# Mutating an antibody against Legionella FliJ

Let's begin with the surface our binder covers: two helical stretches of the Legionella flagellar protein FliJ, where charged and polar side chains mingle with hydrophobic ones.

Here is the target: MNKTLIALMNKLSWQLNEVSQALQTITNEQANLQKTDAGLQKQLQKACATTTIIYPEQEISRLHFIMHKQQQSEHLKLEMKELEAQQAQLEERKIRLHTELKMLDRYQEKQQEKALANEISRQQNTIDEWVLQRKELA

And here is our starting antibody Fv: VH: QITLKESGPTLVKPTQTLTLTCTFSGFSRSDVYYTDSWIRQPPGKALEWLASIDFLEDTTNNPSLKSRLTVTKDTSKNQVVLTMTNMDPVDTATYYCARSIRRMLKSGTFQIWGQGTLVTVSS VL: DIQMTQSPSSLSTSVGDRVTITCRASQDISKSLAWYQQKPGKAPKLLIYAAKFLESGVASRFSGSGSGTDFTFTISSLQPEDVATYFCQQSYDTPYTFGQGTKLEIK

The predicted pose of the binder on its target:
Amino acid sequence: MNKTLIALMNKLSWQLNEVSQALQTITNEQANLQKTDAGLQKQLQKACATTTIIYPEQEISRLHFIMHKQQQSEHLKLEMKELEAQQAQLEERKIRLHTELKMLDRYQEKQQEKALANEISRQQNTIDEWVLQRKELA
Amino acid sequence: QITLKESGPTLVKPTQTLTLTCTFSGFSRSDVYYTDSWIRQPPGKALEWLASIDFLEDTTNNPSLKSRLTVTKDTSKNQVVLTMTNMDPVDTATYYCARSIRRMLKSGTFQIWGQGTLVTVSS
Amino acid sequence: DIQMTQSPSSLSTSVGDRVTITCRASQDISKSLAWYQQKPGKAPKLLIYAAKFLESGVASRFSGSGSGTDFTFTISSLQPEDVATYFCQQSYDTPYTFGQGTKLEIK
């Protein structure tokens, strides 16, 4: 059994598990950001729907609140876009790792099949030689 | 909270190989997607990024130093190791390890730093 | 490699003054710029990432702006504890590169 091949396969399996855990974390963070953004949009809708503007100080305060919440919303959109890009990169990496493992499994399987075929051929030759000896004695 | 600490020799002779170890301790919250880096600062000069290793142990080296640098990770000991060959007096610097936590728009920035260790290269 | 050029290299001013430091990249780095504070004998501390966003726990008197190649770091009202060297870092592409720093002193 090749220790180097086993070590490589173990490392690839470990990397695949780590990528899967990272993808789960990204999914959880995406859900949290979506919830936060829904809250911000609700606050913006409420602030924008205010219809009575009696004093300039109240209007200035409302506009500052709206600007602040819009800035927060833009920040969240950038975060979500970065998470989507990271998710795509990790999904591509996951596919590559899975493919590499599958190729190594097939290589190992072929080596085992080759070794078995050689052993069966050796056993058959031994049996054939024994049968021929018995015919000559007869 | 997670902390980082650099350790290794403080004096190295020219042509020798430097080995520095960054040991991290403490519990990180659910942040599983991170990159660890080595960064150096010659006395009175700008910081210079040397190399990074991510949570999958994939590495990226500064091209100007690429053949001299090796970064490895030992997760069982919570350690990241920098090996830098053929040291020269111009490599005298404070060496830091730093962690980049890949959350929000923080990719490629360094949120957590070790205290640094001064390495002097002299005959 | 992306070169980062800071100005000024040093600055001496009074408590309460507005401080402005600039950073120029040798190519378009979009908004991928960070600002750090480093006190003597200490490791750098991240203040601002993505050109304008404050790191958690950083005082609101610190701010950043800019995009592309020209970036600005501002302290709205200088405090005694702000004596440090400040530098920018591009996070756009490896090798990540840093400005030379601006040493800030109080008169």

I'll mark antibody residues as heavy or light, numbered sequentially along each chain. Every structure and binding outcome here comes from a model, and none has been measured. At each step we mutate the best design so far, the working design, and compare against it.

## Heavy p.Val32Arg and light p.Tyr49Asp

Heavy Val32, in CDR-H1, rests against target Ala22 and Thr25. Light Tyr49, in the framework, just grazes target His75.

So here's the deal with this variant: it is predicted to bind better, and it becomes our working design. The arginine forms a salt bridge with target Glu18 and a hydrogen bond to Gln21, while the aspartate has no steady partner. Those polar contacts probably help, though we can't separate the two mutations.

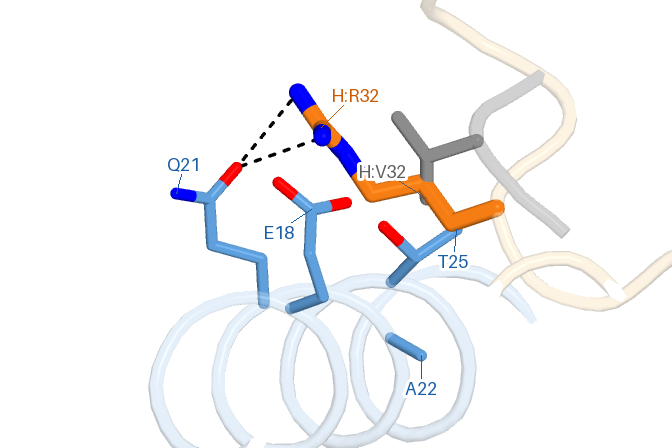
Heavy p.Val32Arg, with the old side chain gray, the new one orange, and target Glu18, Gln21, Ala22 and Thr25 blue. Here and below, any dashes link polar atoms that lie close in one sampled model; the description keeps to bonds found in a majority of the models.

## Heavy p.Glu57Thr and light p.Phe53Thr

Heavy Glu57, in CDR-H2, pairs with target Lys11 and lies against Trp14. Light Phe53, in CDR-L2, touches target Leu78.

In predicted binding, this pair is a setback, so we drop it. The model can't place the variant confidently, but threonine plausibly sacrifices both a charge pair and aromatic packing.

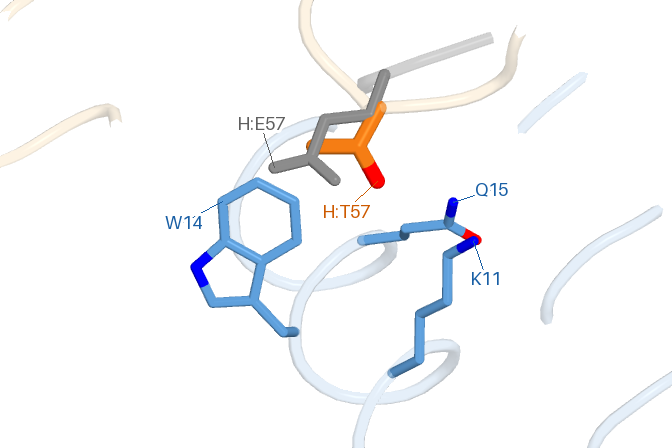
Heavy p.Glu57Thr beside target Lys11, Trp14 and Gln15.

## Heavy p.Asp54Glu and p.Leu56Met

In CDR-H2, heavy Asp54 pairs with target Arg93. Heavy Leu56 nestles against target Gln15, Val19 and Arg93, and its backbone hydrogen-bonds to Gln15.

For modelled binding, these mutations are detrimental, and we leave them behind. No reliable pose emerges. Both preserve the general chemistry, so their extra length may be the trouble.

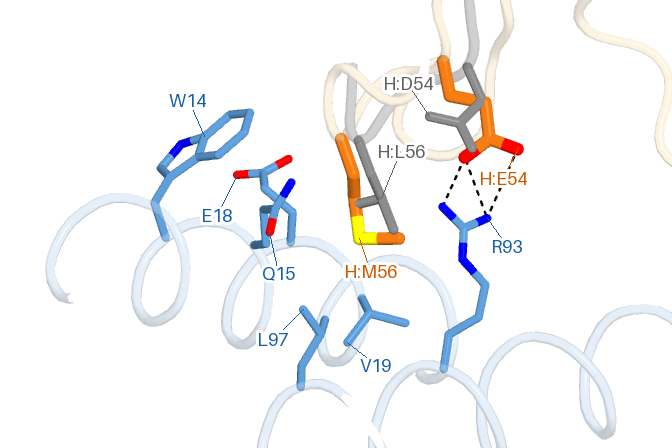
Heavy p.Leu56Met and p.Asp54Glu near target Gln15, Val19 and Arg93.

## Heavy p.Arg32Ser and p.Leu56Gln

Now we replace heavy Arg32, which holds target Glu18 and Gln21, together with heavy Leu56, the neighbour of target Val19.

Introducing these is expected to lower binding sharply, so the working design stands. Without a trustworthy pose, I can only infer that serine forfeits the salt bridge and glutamine is too polar for the leucine's site.

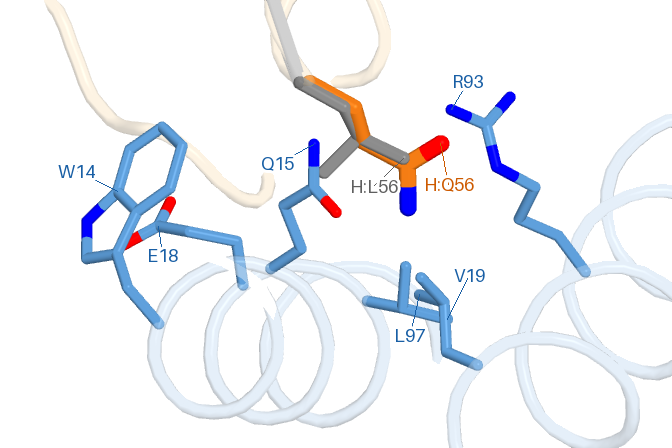
Heavy p.Leu56Gln, laid onto the earlier pose, with target Gln15, Val19 and Arg93.

## Heavy p.Phe55His and p.Leu56Tyr

Heavy Phe55 lies across target Glu18, Ala22 and Leu90, next to where heavy Leu56 meets target Gln15 and Val19.

Here's the deal: the variant is predicted to bind far worse, and we discard it. Its placement is uncertain. Histidine may be too polar, tyrosine too bulky, or both.

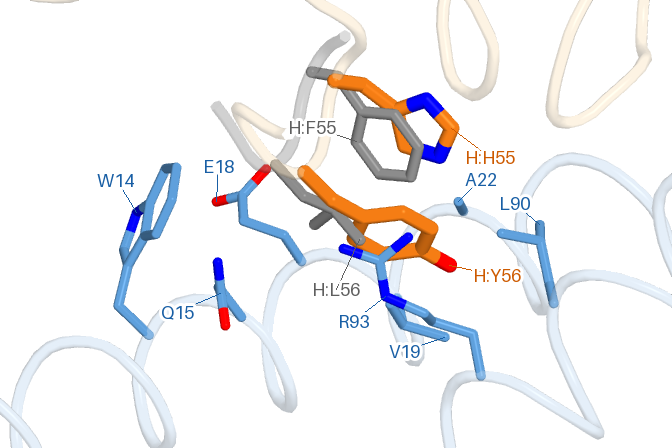
Heavy p.Leu56Tyr and p.Phe55His, laid onto the earlier pose, with target Val19, Ala22 and Leu90.

## Heavy p.Leu56His

This time heavy Leu56 changes alone, in its seat among target Gln15, Val19 and Arg93.

In computed binding, that's a long way backward, so leucine stays. There is no dependable pose, but we can pin this loss on a single mutation. The site seems to prefer a branched hydrocarbon to a polar ring.

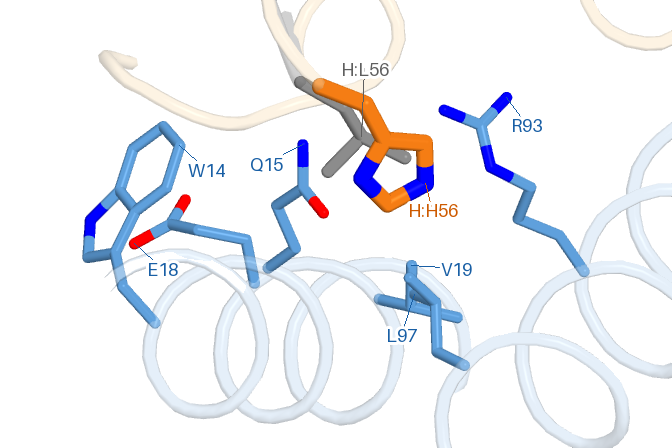
Heavy p.Leu56His, laid onto the earlier pose, with target Gln15, Val19 and Arg93.

## Light p.Ser32Lys

Over in CDR-L1, light Ser32 makes no steady contact with the target.

For predicted binding, lysine is highly beneficial, and we carry it forward. It forms a salt bridge with target Glu82, presumably because it has the reach and charge that serine lacks. Meanwhile, heavy Tyr33 trades target Gln86 for Gln21, Ala22 and Thr25.

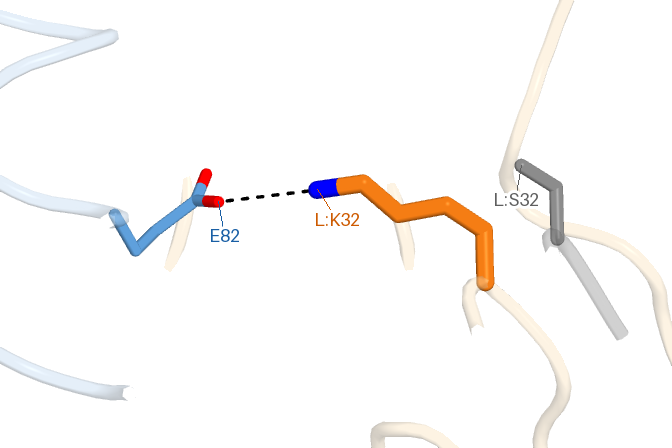
Light p.Ser32Lys with target Glu82.

## Heavy p.Arg32Ile and light p.Asp49Tyr

Heavy Arg32 still bonds with target Glu18 and Gln21, while light Asp49 has no lasting partner.

Introducing this pair lowers modelled binding greatly, so we keep neither. Isoleucine touches target Ala22 and Thr25, tyrosine finds no steady contact, and the pose shifts. I suspect the loss of the arginine's polar bonds.

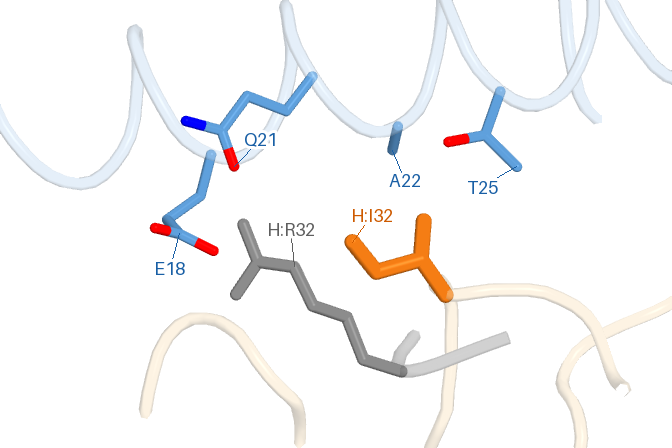
Heavy p.Arg32Ile among target Glu18, Gln21, Ala22 and Thr25.

## Light p.Ser30Asp and p.Lys31Tyr

Back in CDR-L1, neither light Ser30 nor light Lys31 steadily touches the target.

The deal here is better predicted binding, and both mutations join the working design. Tyrosine settles against target Leu78 and Lys81, while aspartate has no steady contact. A ring suits leucine and the hydrocarbon stem of lysine, which may explain the pair's gain.

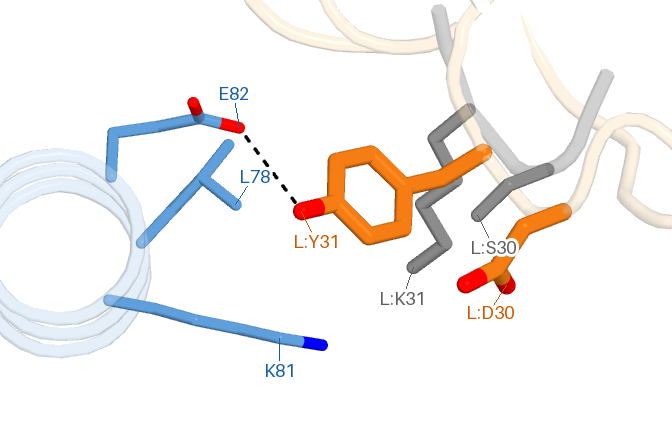
Light p.Lys31Tyr and p.Ser30Asp beside target Leu78, Lys81 and Glu82.

## Heavy p.Tyr33Ile and light p.Tyr31Asn

Heavy Tyr33, in CDR-H1, covers target Gln21, Ala22 and Thr25. Light Tyr31 covers target Leu78 and Lys81.

In terms of predicted binding, we lose ground, so both tyrosines stay. Isoleucine reaches target Ala22 and Ile26, but asparagine holds nothing steadily. Losing either broad ring could account for this.

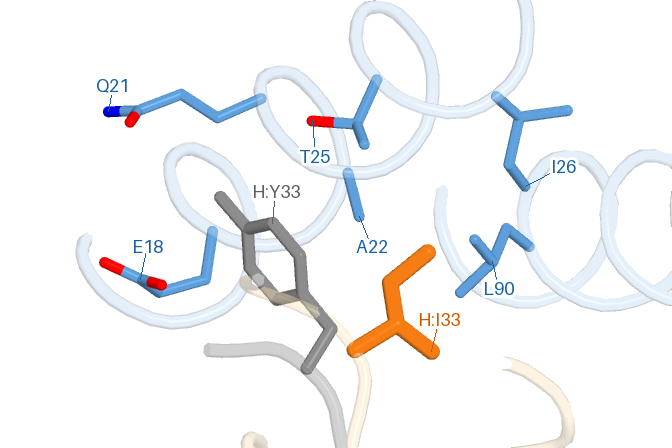
Heavy p.Tyr33Ile with target Gln21, Ala22, Thr25 and Ile26.

## Heavy p.Tyr33Glu and p.Phe55Met

These two heavy-chain rings share target Ala22, with the tyrosine extending to target Thr25 and the phenylalanine to Glu18 and Leu90.

For computed binding, replacing them is severely detrimental, and we move on without it. Glutamate only brushes the target, and methionine retains just target Glu18. The likely cost is lost packing around Ala22.

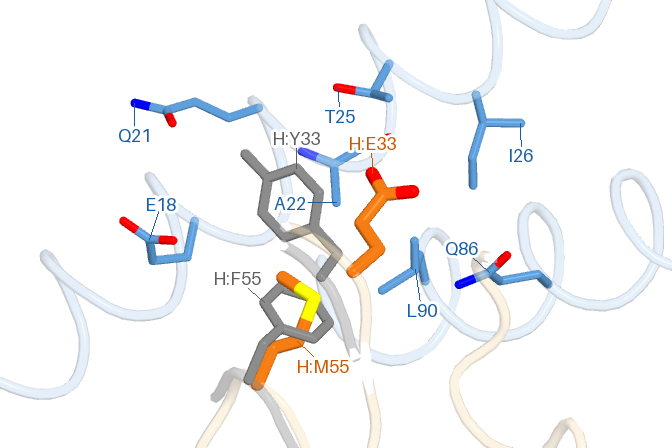
Heavy p.Phe55Met and p.Tyr33Glu near target Glu18, Ala22, Thr25 and Leu90.

## Light p.Tyr31Lys and p.Lys32Gly

Light Tyr31 leans on target Leu78 and Lys81. In the current model, light Lys32 only skims target Glu82.

Introducing these is predicted to cut binding steeply, so the working design holds. Neither newcomer makes steady contact, the pose shifts, and heavy Arg32 loses its salt bridge to target Glu18. This light-chain loop may help position the whole antibody.

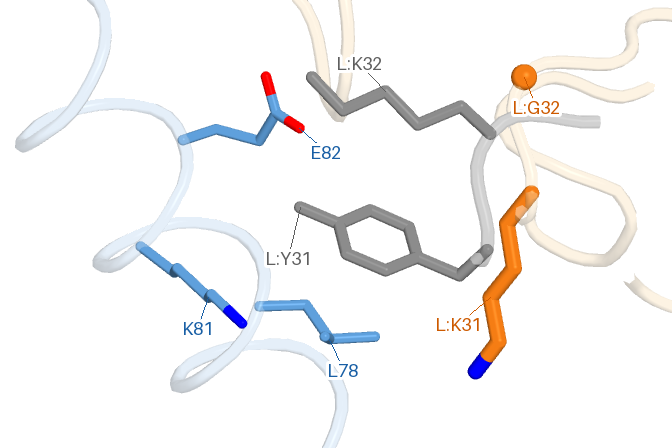
Light p.Tyr31Lys and p.Lys32Gly with target Leu78, Lys81 and Glu82.

## Heavy p.Phe55Asp

Now take heavy Phe55 alone, against target Glu18, Ala22 and Leu90.

In modelled binding, aspartate is a major retreat, and phenylalanine stays. No convincing pose appears. My inference is that we remove hydrophobic cover and put a negative charge beside target Glu18.

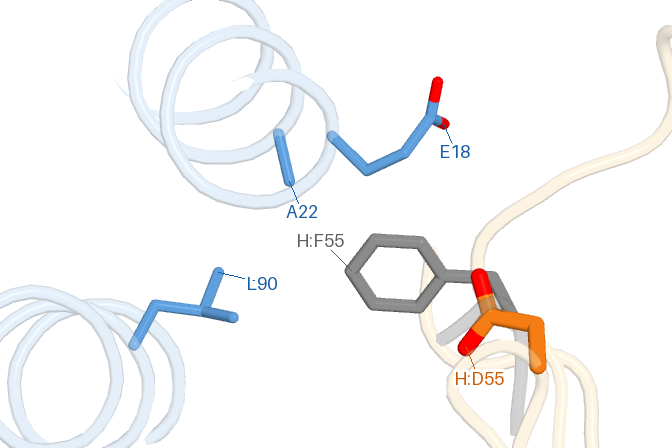
Heavy p.Phe55Asp with target Glu18, Ala22 and Leu90.

## Heavy p.Tyr33Asp

What about aspartate in place of heavy Tyr33, over target Gln21, Ala22 and Thr25?

For predicted binding it is detrimental, so we keep tyrosine. Aspartate touches only target Ala22, suggesting it is too short to cover this patch. Nearby, heavy Arg103 switches its salt bridge from target Glu82 to Glu29.

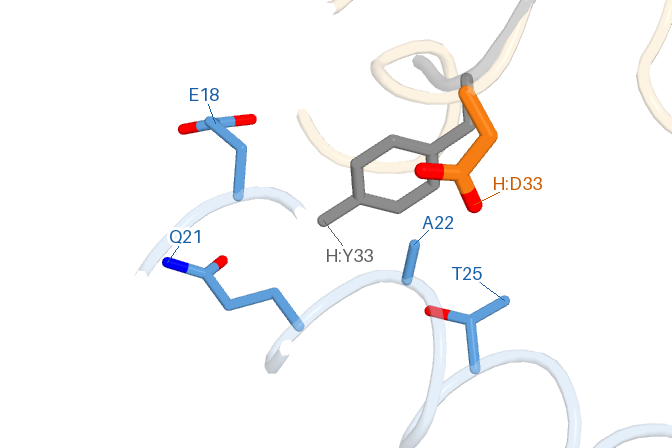
Heavy p.Tyr33Asp beside target Gln21, Ala22 and Thr25.

## Heavy p.Arg103Phe and light p.Asp49Tyr

Heavy Arg103, in CDR-H3, pairs with target Glu82. Light Asp49 still lacks a steady partner.

Introducing both is expected to raise binding, and we adopt them. Phenylalanine fits against target Ala22, Ile26, Gln86 and Leu90, while tyrosine touches and hydrogen-bonds to target His75. Heavy Arg102 gains a hydrogen bond to target Gln86. Packing across both helical stretches may outweigh the lost salt bridge. The same tyrosine found no partner earlier, so its role probably depends on context.

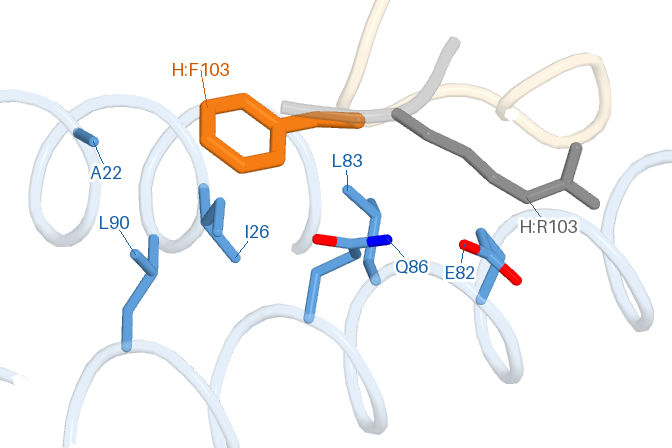
Heavy p.Arg103Phe among target Ala22, Ile26, Glu82, Gln86 and Leu90.

## Heavy p.Arg102Phe and light p.Lys32Tyr

Heavy Arg102 has that bond to target Gln86, and light Lys32 forms a salt bridge with target Glu82.

So here's the deal with these rings: predicted binding is far worse, and we keep neither. The pose is unresolved, but the polar partners probably suit the original charged side chains better.

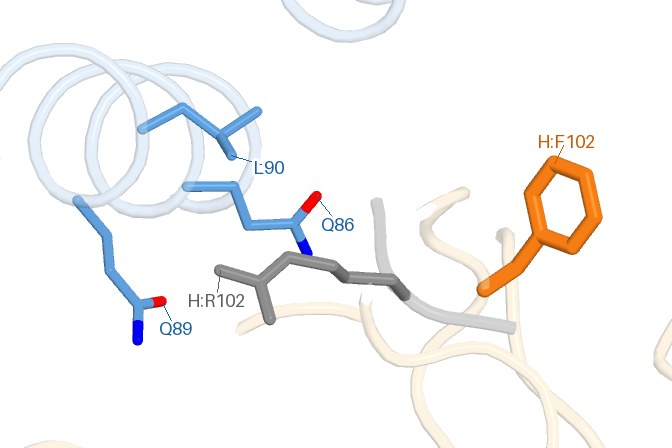
Heavy p.Arg102Phe near target Gln86, Gln89 and Leu90.

## The mutations taken together

Our overall best carries heavy p.Val32Arg and p.Arg103Phe with light p.Ser30Asp, p.Lys31Tyr and p.Ser32Lys. Light Tyr49 is back as it began. This design is predicted to bind far better than the start, with a confidently modelled interface.

Here is its sequence: VH: QITLKESGPTLVKPTQTLTLTCTFSGFSRSDRYYTDSWIRQPPGKALEWLASIDFLEDTTNNPSLKSRLTVTKDTSKNQVVLTMTNMDPVDTATYYCARSIRFMLKSGTFQIWGQGTLVTVSS VL: DIQMTQSPSSLSTSVGDRVTITCRASQDIDYKLAWYQQKPGKAPKLLIYAAKFLESGVASRFSGSGSGTDFTFTISSLQPEDVATYFCQQSYDTPYTFGQGTKLEIK

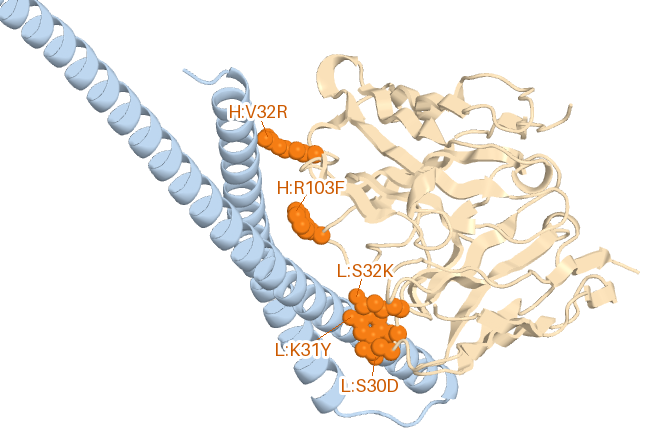
The final complex, with the target pale blue, the binder pale orange, and side chains that differ from the start as orange spheres.

So what does this target want? The predictions favor hydrophobic packing: heavy Leu56 against target Val19, aromatic rings at heavy 33, 55 and 103 around target Ala22, and light Tyr31 and Phe53 on target Leu78.

Around that, they favor complementary charges: heavy Arg32 for target Glu18, heavy Glu57 for target Lys11, and light Lys32 for target Glu82. The final model also pairs heavy Asp58 with target Arg93, light Asp30 with target Lys81, and light Lys52 with target Glu74.

Single mutations give the clearest guidance, since paired ones share credit and blame. On that evidence, the predictions favor lysine at light 32, and avoiding histidine at heavy 56 and aspartate in place of the rings at heavy 33 and 55.